# Side-chain changes in a nanobody against a NIPSNAP domain-containing protein

Target, a NIPSNAP domain-containing protein: MLVEQRTYWLKPGSVSTFLSLYEAEGLAIQAGALGRLLGYYFSETGDLNRVIQLWGFDSFEDRTRRKAILSGNPQWKSFVGRAGSMIERQSTELLTPAPFSPVS

Starting nanobody, numbered sequentially along the chain: DVQLVESGGGLVQAGGSLRLSCAASGFTGPAGWMYWGRQAPGKGREWVSGISLRGDRIAYAKSVKGRFTISRDNAKNTLYLQMNNLKPEDTALYYCARLVRPGYLRLYWGQGTQVTVSS

Predicted structure:
Amino acid sequence: MLVEQRTYWLKPGSVSTFLSLYEAEGLAIQAGALGRLLGYYFSETGDLNRVIQLWGFDSFEDRTRRKAILSGNPQWKSFVGRAGSMIERQSTELLTPAPFSPVS
Amino acid sequence: DVQLVESGGGLVQAGGSLRLSCAASGFTGPAGWMYWGRQAPGKGREWVSGISLRGDRIAYAKSVKGRFTISRDNAKNTLYLQMNNLKPEDTALYYCARLVRPGYLRLYWGQGTQVTVSS
């Protein structure tokens, strides 16, 4: 399994608003396209106002196909247009689960 | 066995109404948000509406807002979609969805119910 970690740094004070909007209008779209949500977190300490998501894929090719479905979805583009003003910075990383990871 | 079973689809003239139902069974753990989606021939899957567990948060796709009403009856484990002022572009296979475990979260969909709107 291939894991993608996505991190958003949100405007201060917007974490609750972002999560509420995402749960209502974005989560089903993104989960329907990407398939496996391994975890969705927001920061308690350190760099505050972060949202951290973990997505699982069968392979790099599976990720490419599913990301294309998501990025081509007009409703996802609309959600990103509404939510994107709260995102100040973002990053992604691809990870391989260790053999003892709870999900592999 | 987990199941989502949609019903209430059919053929209807433009301007008409239909009420869809989705019966949920076999799921363990508390229910969360539930959703309606649709897929028209030759098109990708479209999110239609969502409702929170308590029904206090509701969202609609722009194309259906003001015409469709989502509701749920948690005692019956049933989700509803009241569709009014139907248009030919509403023709699609309609299905309900919820997020399910174990291990990781994924959308689980029913088989769907066909809605056909004639002009």

All structures and binding effects here are computed predictions, not experimental measurements.

## L105V

With L105V, predicted binding is stronger than for the starting nanobody. In CDR3, both leucine and valine rest against target L37 and form a backbone-to-backbone hydrogen bond with it. Nearby, binder L107 loses its contact with target A31. Valine's β-branched side chain may favor an extended backbone, but the contacts themselves do not explain the gain. This mutant becomes the parent, the design on which further changes are made and judged.

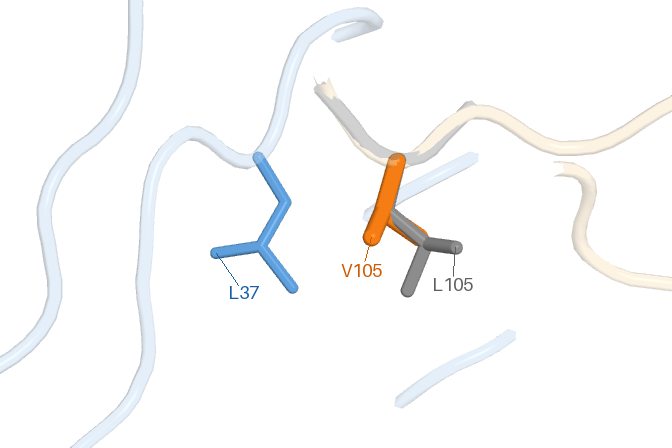
L105V beside target L37, with the old side chain in gray, the new one in orange and the target in blue. Each close-up shows one of several predicted models, with close polar atoms joined by dashes; the text follows the consensus of the predictions, so the two can differ.

## W33Y/R57P/V105A

W33Y/R57P/V105A is expected to reduce affinity sharply. In the parent, W33 of CDR1 hydrogen-bonds to target E23 and lies against E23 and A24, while R57 of CDR2 hydrogen-bonds to target S20. The mutant cannot be placed reliably on the target, so its contacts are unknown. A smaller ring at 33 or proline's backbone restriction at 57 could be responsible.

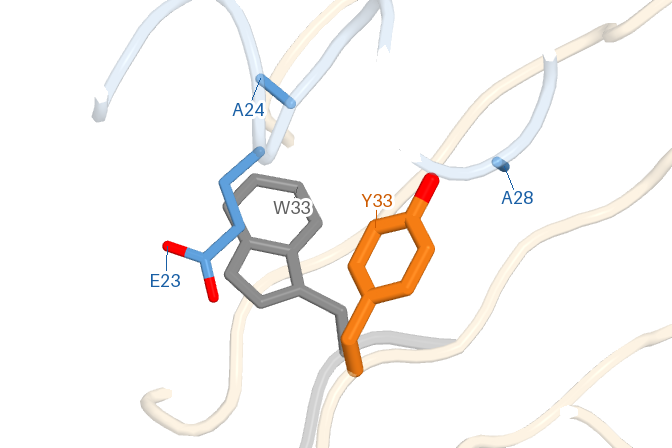
W33Y laid onto the parent's pose, with target E23, A24 and A28.

## Y35L/V105Y

Predicted binding is far weaker for Y35L/V105Y. The parent's Y35, in CDR1, hydrogen-bonds to the backbone of target E23 and sits against target A28. Leucine has no hydroxyl to make such a bond, and tyrosine at 105 adds bulk beside target L37. With no dependable model of the complex, neither change can be singled out.

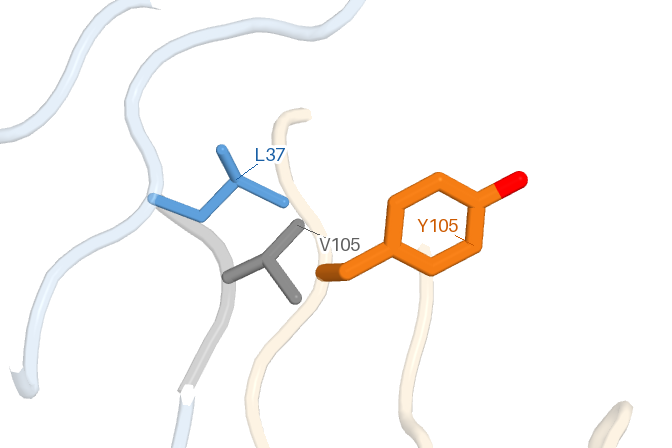
V105Y superimposed on the parent's pose beside target L37.

## Y104W/V105I/L107Y

Y104W/V105I/L107Y leaves predicted binding about the same, and the parent is kept. Binder Y107 extends leucine's contact with target A28 to A31 and G32, small helix residues that leave room for a ring. I105 keeps valine's interactions with target L37.

However, W104 loses tyrosine's contacts with target R36 and L38. Binder R106 also comes close to the like-charged target R36, and binder R57 loses its bond to target S20. Gains and losses may cancel.

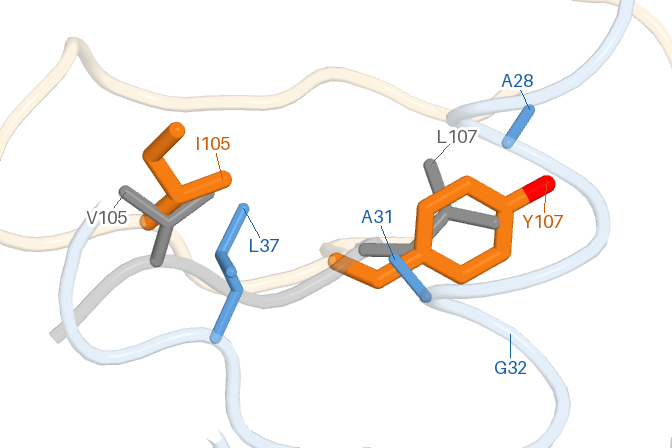
L107Y and V105I with target A28, A31, G32 and L37.

## W33Q/Y35R/L99H

W33Q/Y35R/L99H makes predicted binding much weaker. In the parent, the two CDR1 rings cover target E23, A24 and A28, and L99 of CDR3 meets target L27. All three replacements are more polar, and no reliable binding geometry emerges. Arginine might seem a good partner for the acidic target E23, but this helix probably needs nonpolar cover more than an opposite charge.

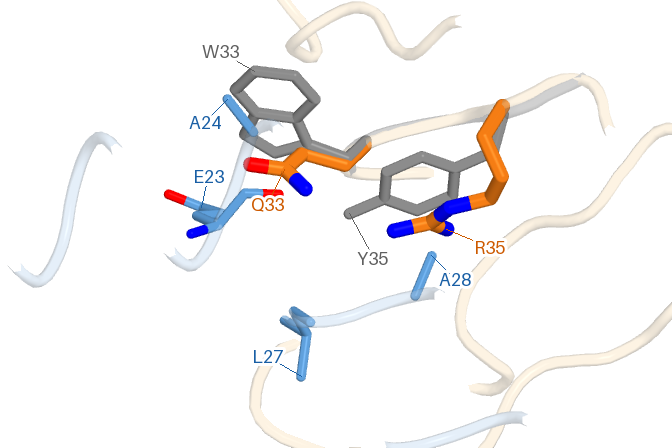
W33Q and Y35R laid onto the parent's pose, with target E23, A24, L27 and A28.

## A59Q/V105T/L107Y

A large reduction in affinity is expected from A59Q/V105T/L107Y. The parent's small A59, in CDR2, fits against target A24 and E25, where glutamine may be too long. Threonine keeps valine's shape but brings a hydroxyl beside the nonpolar target L37. Since Y107 was tolerated in another combination, the other two changes are likelier causes, although the mutant's placement is too uncertain to tell.

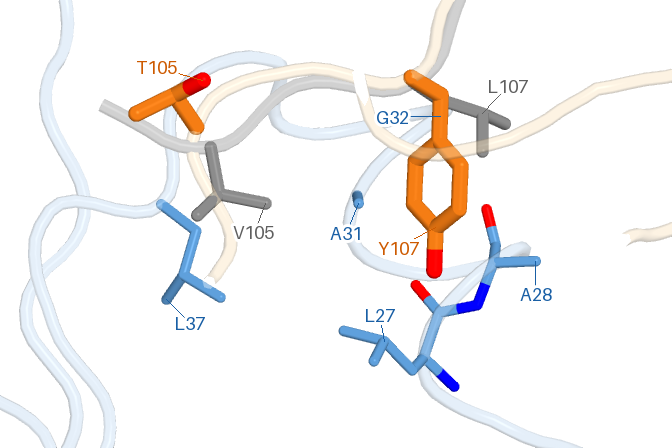
V105T and L107Y overlaid on the parent's pose, with target L27, A28, A31, G32 and L37.

## W33N/Y35E

For W33N/Y35E, predicted binding is far weaker. Both aromatic side chains that hydrogen-bond to target E23 are gone, and the complex cannot be modelled with confidence. Asparagine offers much less surface than tryptophan, and glutamate may be repelled by a target helix that already carries E23 and E25.

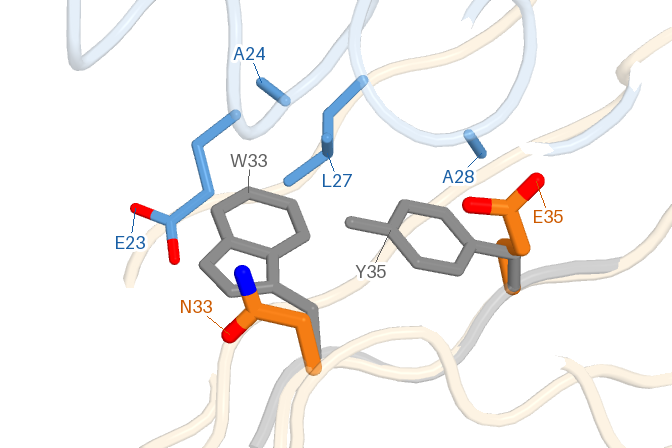
Y35E and W33N placed on the parent's pose, with target E23, A24, L27 and A28.

## R57F/Y104F/L107G

R57F/Y104F/L107G is expected to reduce affinity greatly. Phenylalanine cannot reproduce arginine's hydrogen bond to target S20, the ring at 104 loses its hydroxyl near target R36 and L38, and glycine removes the side chain that meets target A28. Glycine may also loosen CDR3. No trustworthy structure is available to separate these effects.

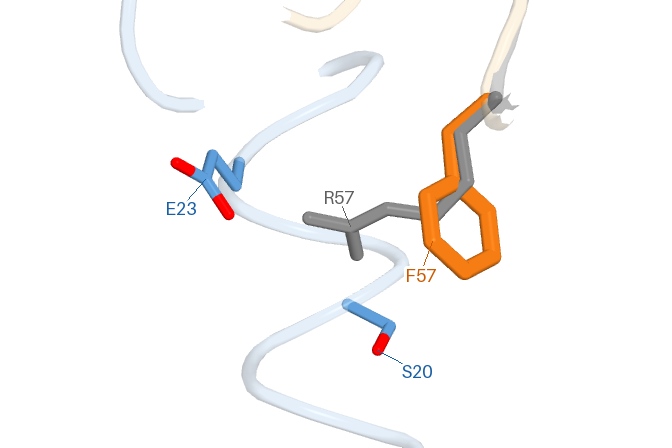
R57F laid onto the parent's pose, with target S20 and E23.

## R57L/Y104D

Predicted binding is weaker with R57L/Y104D. Neither new residue holds a steady contact, so the bond to target S20 and the packing against target R36 and L38 disappear. Binder L107 regains target A31, evidently without making up the difference. Aspartate forms no lasting salt bridge with target R36, suggesting that this patch is better served by a ring than by a short acidic side chain.

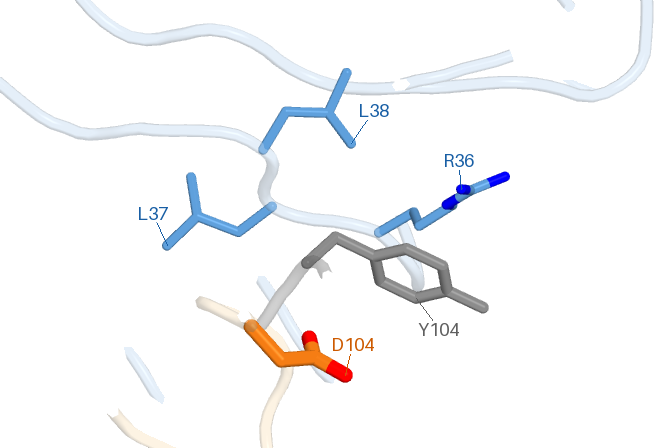
Y104D with target R36, L37 and L38.

## R57N/I58T/V105A

R57N/I58T/V105A is expected to enhance affinity, and all three changes pass into the new parent. N57 gives up the hydrogen bond to target S20, and position 58 has no stable target contact before or after. A105 preserves both the backbone bond and the packing with target L37.

No new contact accounts for the gain. The result does suggest that the bond to target S20 is dispensable, and that alanine at 105 is unlikely by itself to explain the outcome of W33Y/R57P/V105A.

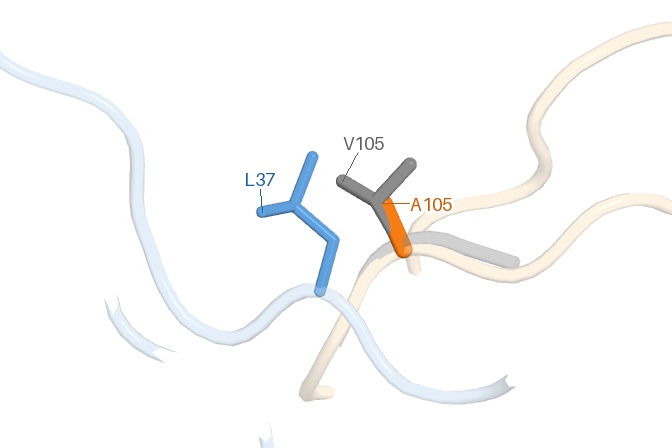
V105A beside target L37.

## L99I/G103S/R106K

L99I/G103S/R106K gives weaker predicted binding than the parent. Within CDR3, I99 still meets target L27, K106 grazes target G35 as arginine does, and S103 adds only a marginal contact with target V103. These similar contacts leave the loss unexplained. Isoleucine's different branching may fit less well, or the loop may need glycine's backbone freedom at 103.

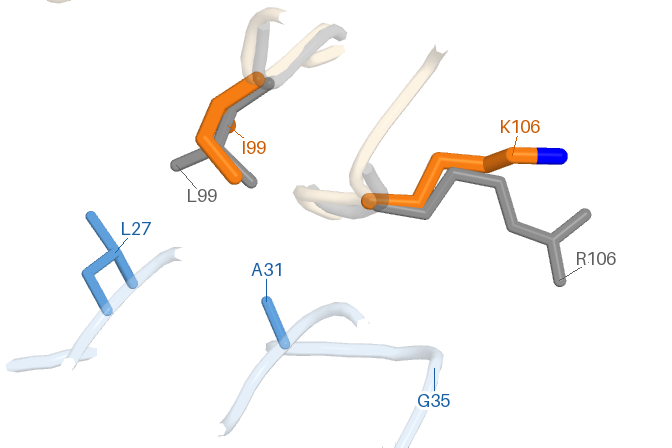
L99I and R106K with target L27, A31 and G35.

## P102D/A105F

Predicted binding is stronger for P102D/A105F, which becomes the parent. F105 keeps the backbone bond to target L37 and offers that residue a much larger nonpolar surface than alanine does. Position 102 makes no steady target contact as either proline or aspartate. Better packing by the ring is plausible, but replacing proline could also relax CDR3. Size alone cannot be the rule at 105, since valine outperformed the larger leucine.

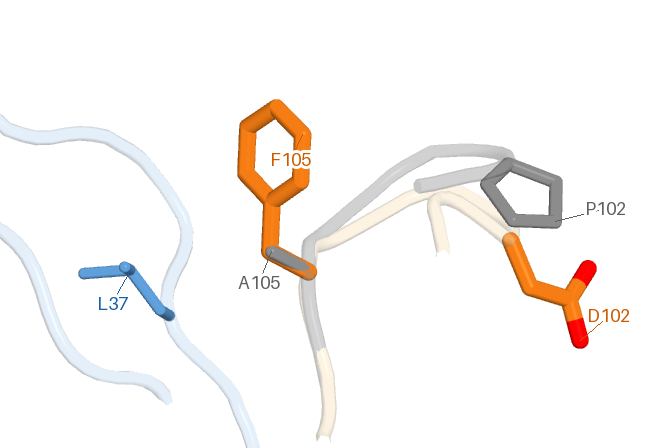
A105F and P102D with target L37.

## W33Y/F105L

W33Y/F105L is expected to reduce affinity. Y33 still lies against target E23 and A24 but lacks tryptophan's hydrogen bond to E23, while L105 retains both interactions with target L37. The missing bond is a likely contributor: a tyrosine hydroxyl does not sit where an indole NH does. Losing the ring at 105 may cost something too.

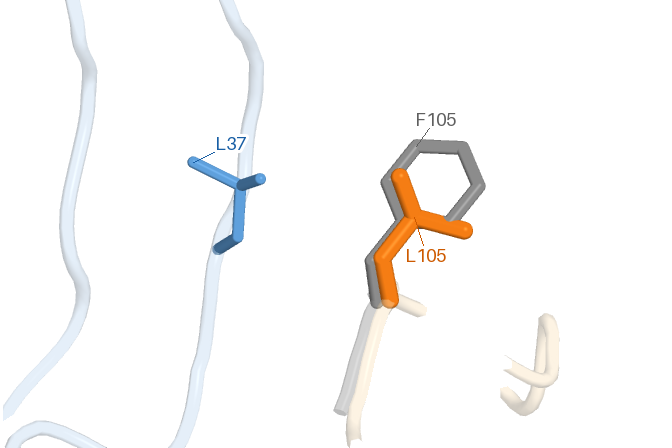
F105L beside target L37.

## F105Y

With F105Y alone, predicted binding is essentially unchanged, so the parent keeps phenylalanine. Both rings rest on target L37 with the backbone bond intact, and the hydroxyl adds no evident interaction. This tolerance points to Y35L as the likelier problem in Y35L/V105Y, although that mutant had a different parent.

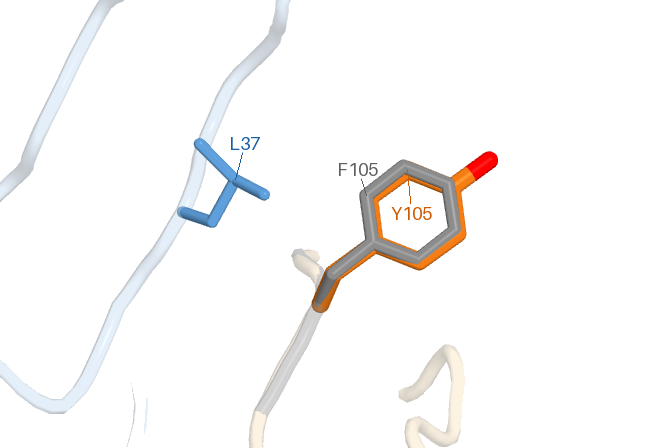
F105Y beside target L37.

## Y35V/L99W

Y35V/L99W leads to much weaker predicted binding. Valine cannot supply tyrosine's bond to the backbone of target E23, and tryptophan may crowd the place where leucine meets target L27. The mutant has no well-defined position on the target. Enlarging one side chain apparently does not compensate for shrinking another along this helix.

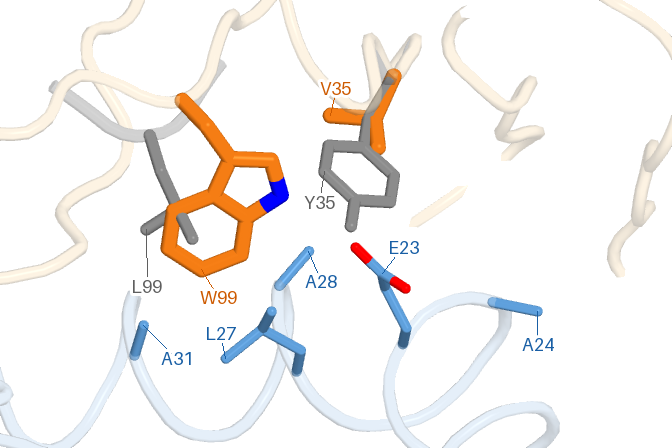
L99W and Y35V overlaid on the parent's pose, with target E23, A24, L27, A28 and A31.

## F105P/R106S

F105P/R106S is expected to reduce affinity substantially. P105 retains a backbone bond with target L37, presumably through its carbonyl, but its side chain meets target L38 instead. S106 only brushes target G35 and L37, and binder L107 picks up target A31. Lost packing against target L37 and proline's constraint on the loop are plausible causes, though the serine may contribute.

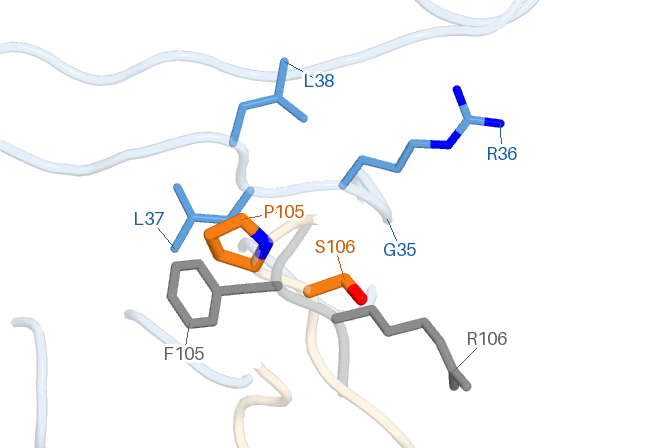
F105P and R106S with target G35, R36, L37 and L38.

## Y104R/R106K

Predicted binding becomes far weaker with Y104R/R106K. The parent's Y104 lies against target R36 and L38, so arginine here trades an aromatic ring for a positive charge beside another positive charge. R106K conserves charge at a position with little target contact and seems the milder change. This remains an inference, because the mutant yields no reliable complex.

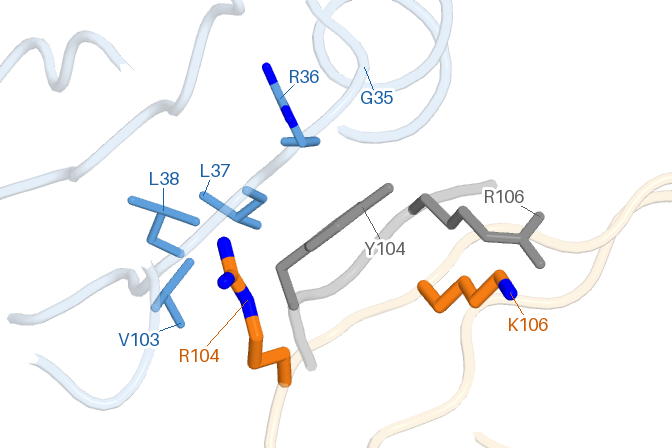
Y104R and R106K laid onto the parent's pose, with target G35, R36, L37, L38 and V103.

## Y35K/G103F/R106S

Y35K/G103F/R106S is expected to reduce affinity severely. Lysine replaces the ring against target A28 with a flexible, charged chain. Phenylalanine adds bulk where binder G103 only skims target V103, and serine shortens the side chain near target G35. The mutant's placement is uncertain, as it is for every mutant that replaces binder Y35.

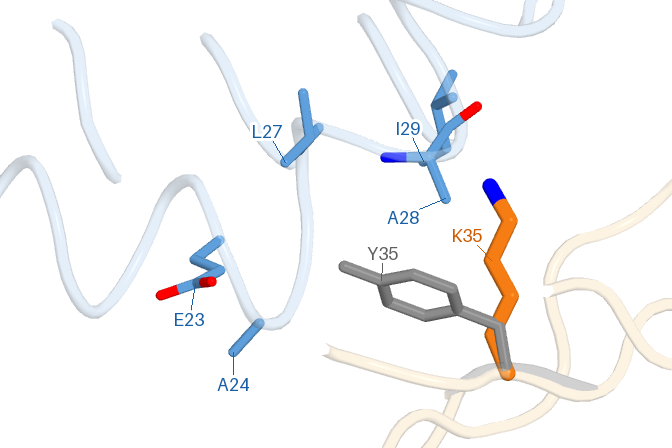
Y35K superimposed on the parent's pose, with target E23, A24, L27, A28 and I29.

## R57N/I58T/P102D/L105F relative to the start

The best design overall is the parent established by P102D/A105F, which also carries N57 and T58. Its predicted binding is far stronger than that of the starting nanobody, and its interface is modelled with confidence.

Final sequence: DVQLVESGGGLVQAGGSLRLSCAASGFTGPAGWMYWGRQAPGKGREWVSGISLRGDNTAYAKSVKGRFTISRDNAKNTLYLQMNNLKPEDTALYYCARLVRDGYFRLYWGQGTQVTVSS

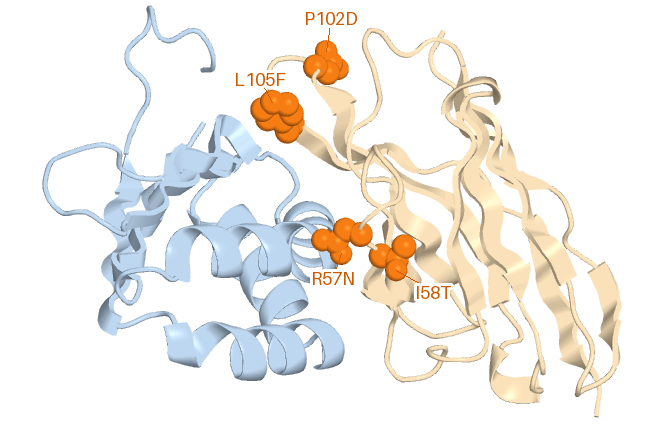
The final complex, with the target in pale blue, the binder in pale orange and side chains that differ from the start as orange spheres.

## What this target wants from a binder

Along the target helix around E23 to A28, the predictions favor aromatic side chains that can also donate hydrogen bonds. Binder W33 bonds to target E23, and binder Y35 to that residue's backbone. Every mutant replacing either fares worse, though always with other changes present.

Nonpolar binder residues complete this surface: a small A59 against target A24 and E25, L99 against target L27, and L107 against target A28. Framework W47, never varied, meets target E25, I29 and Q75 and forms a backbone hydrogen bond to Q75.

At the target strand, the predictions favor binder Y104 against target R36 and L38. Binder position 105 should both pair with the backbone of target L37 and rest against that residue. Several side chains manage this, with phenylalanine and tyrosine about equal in the final background. Binder N57, T58 and D102 accompany stronger predicted binding without steady contacts of their own.

The predictions argue against combinations that strip the rings from binder positions 33 and 35, put a charge at 35 or 104, add bulk at 59 or 99, or introduce proline at 57 or 105.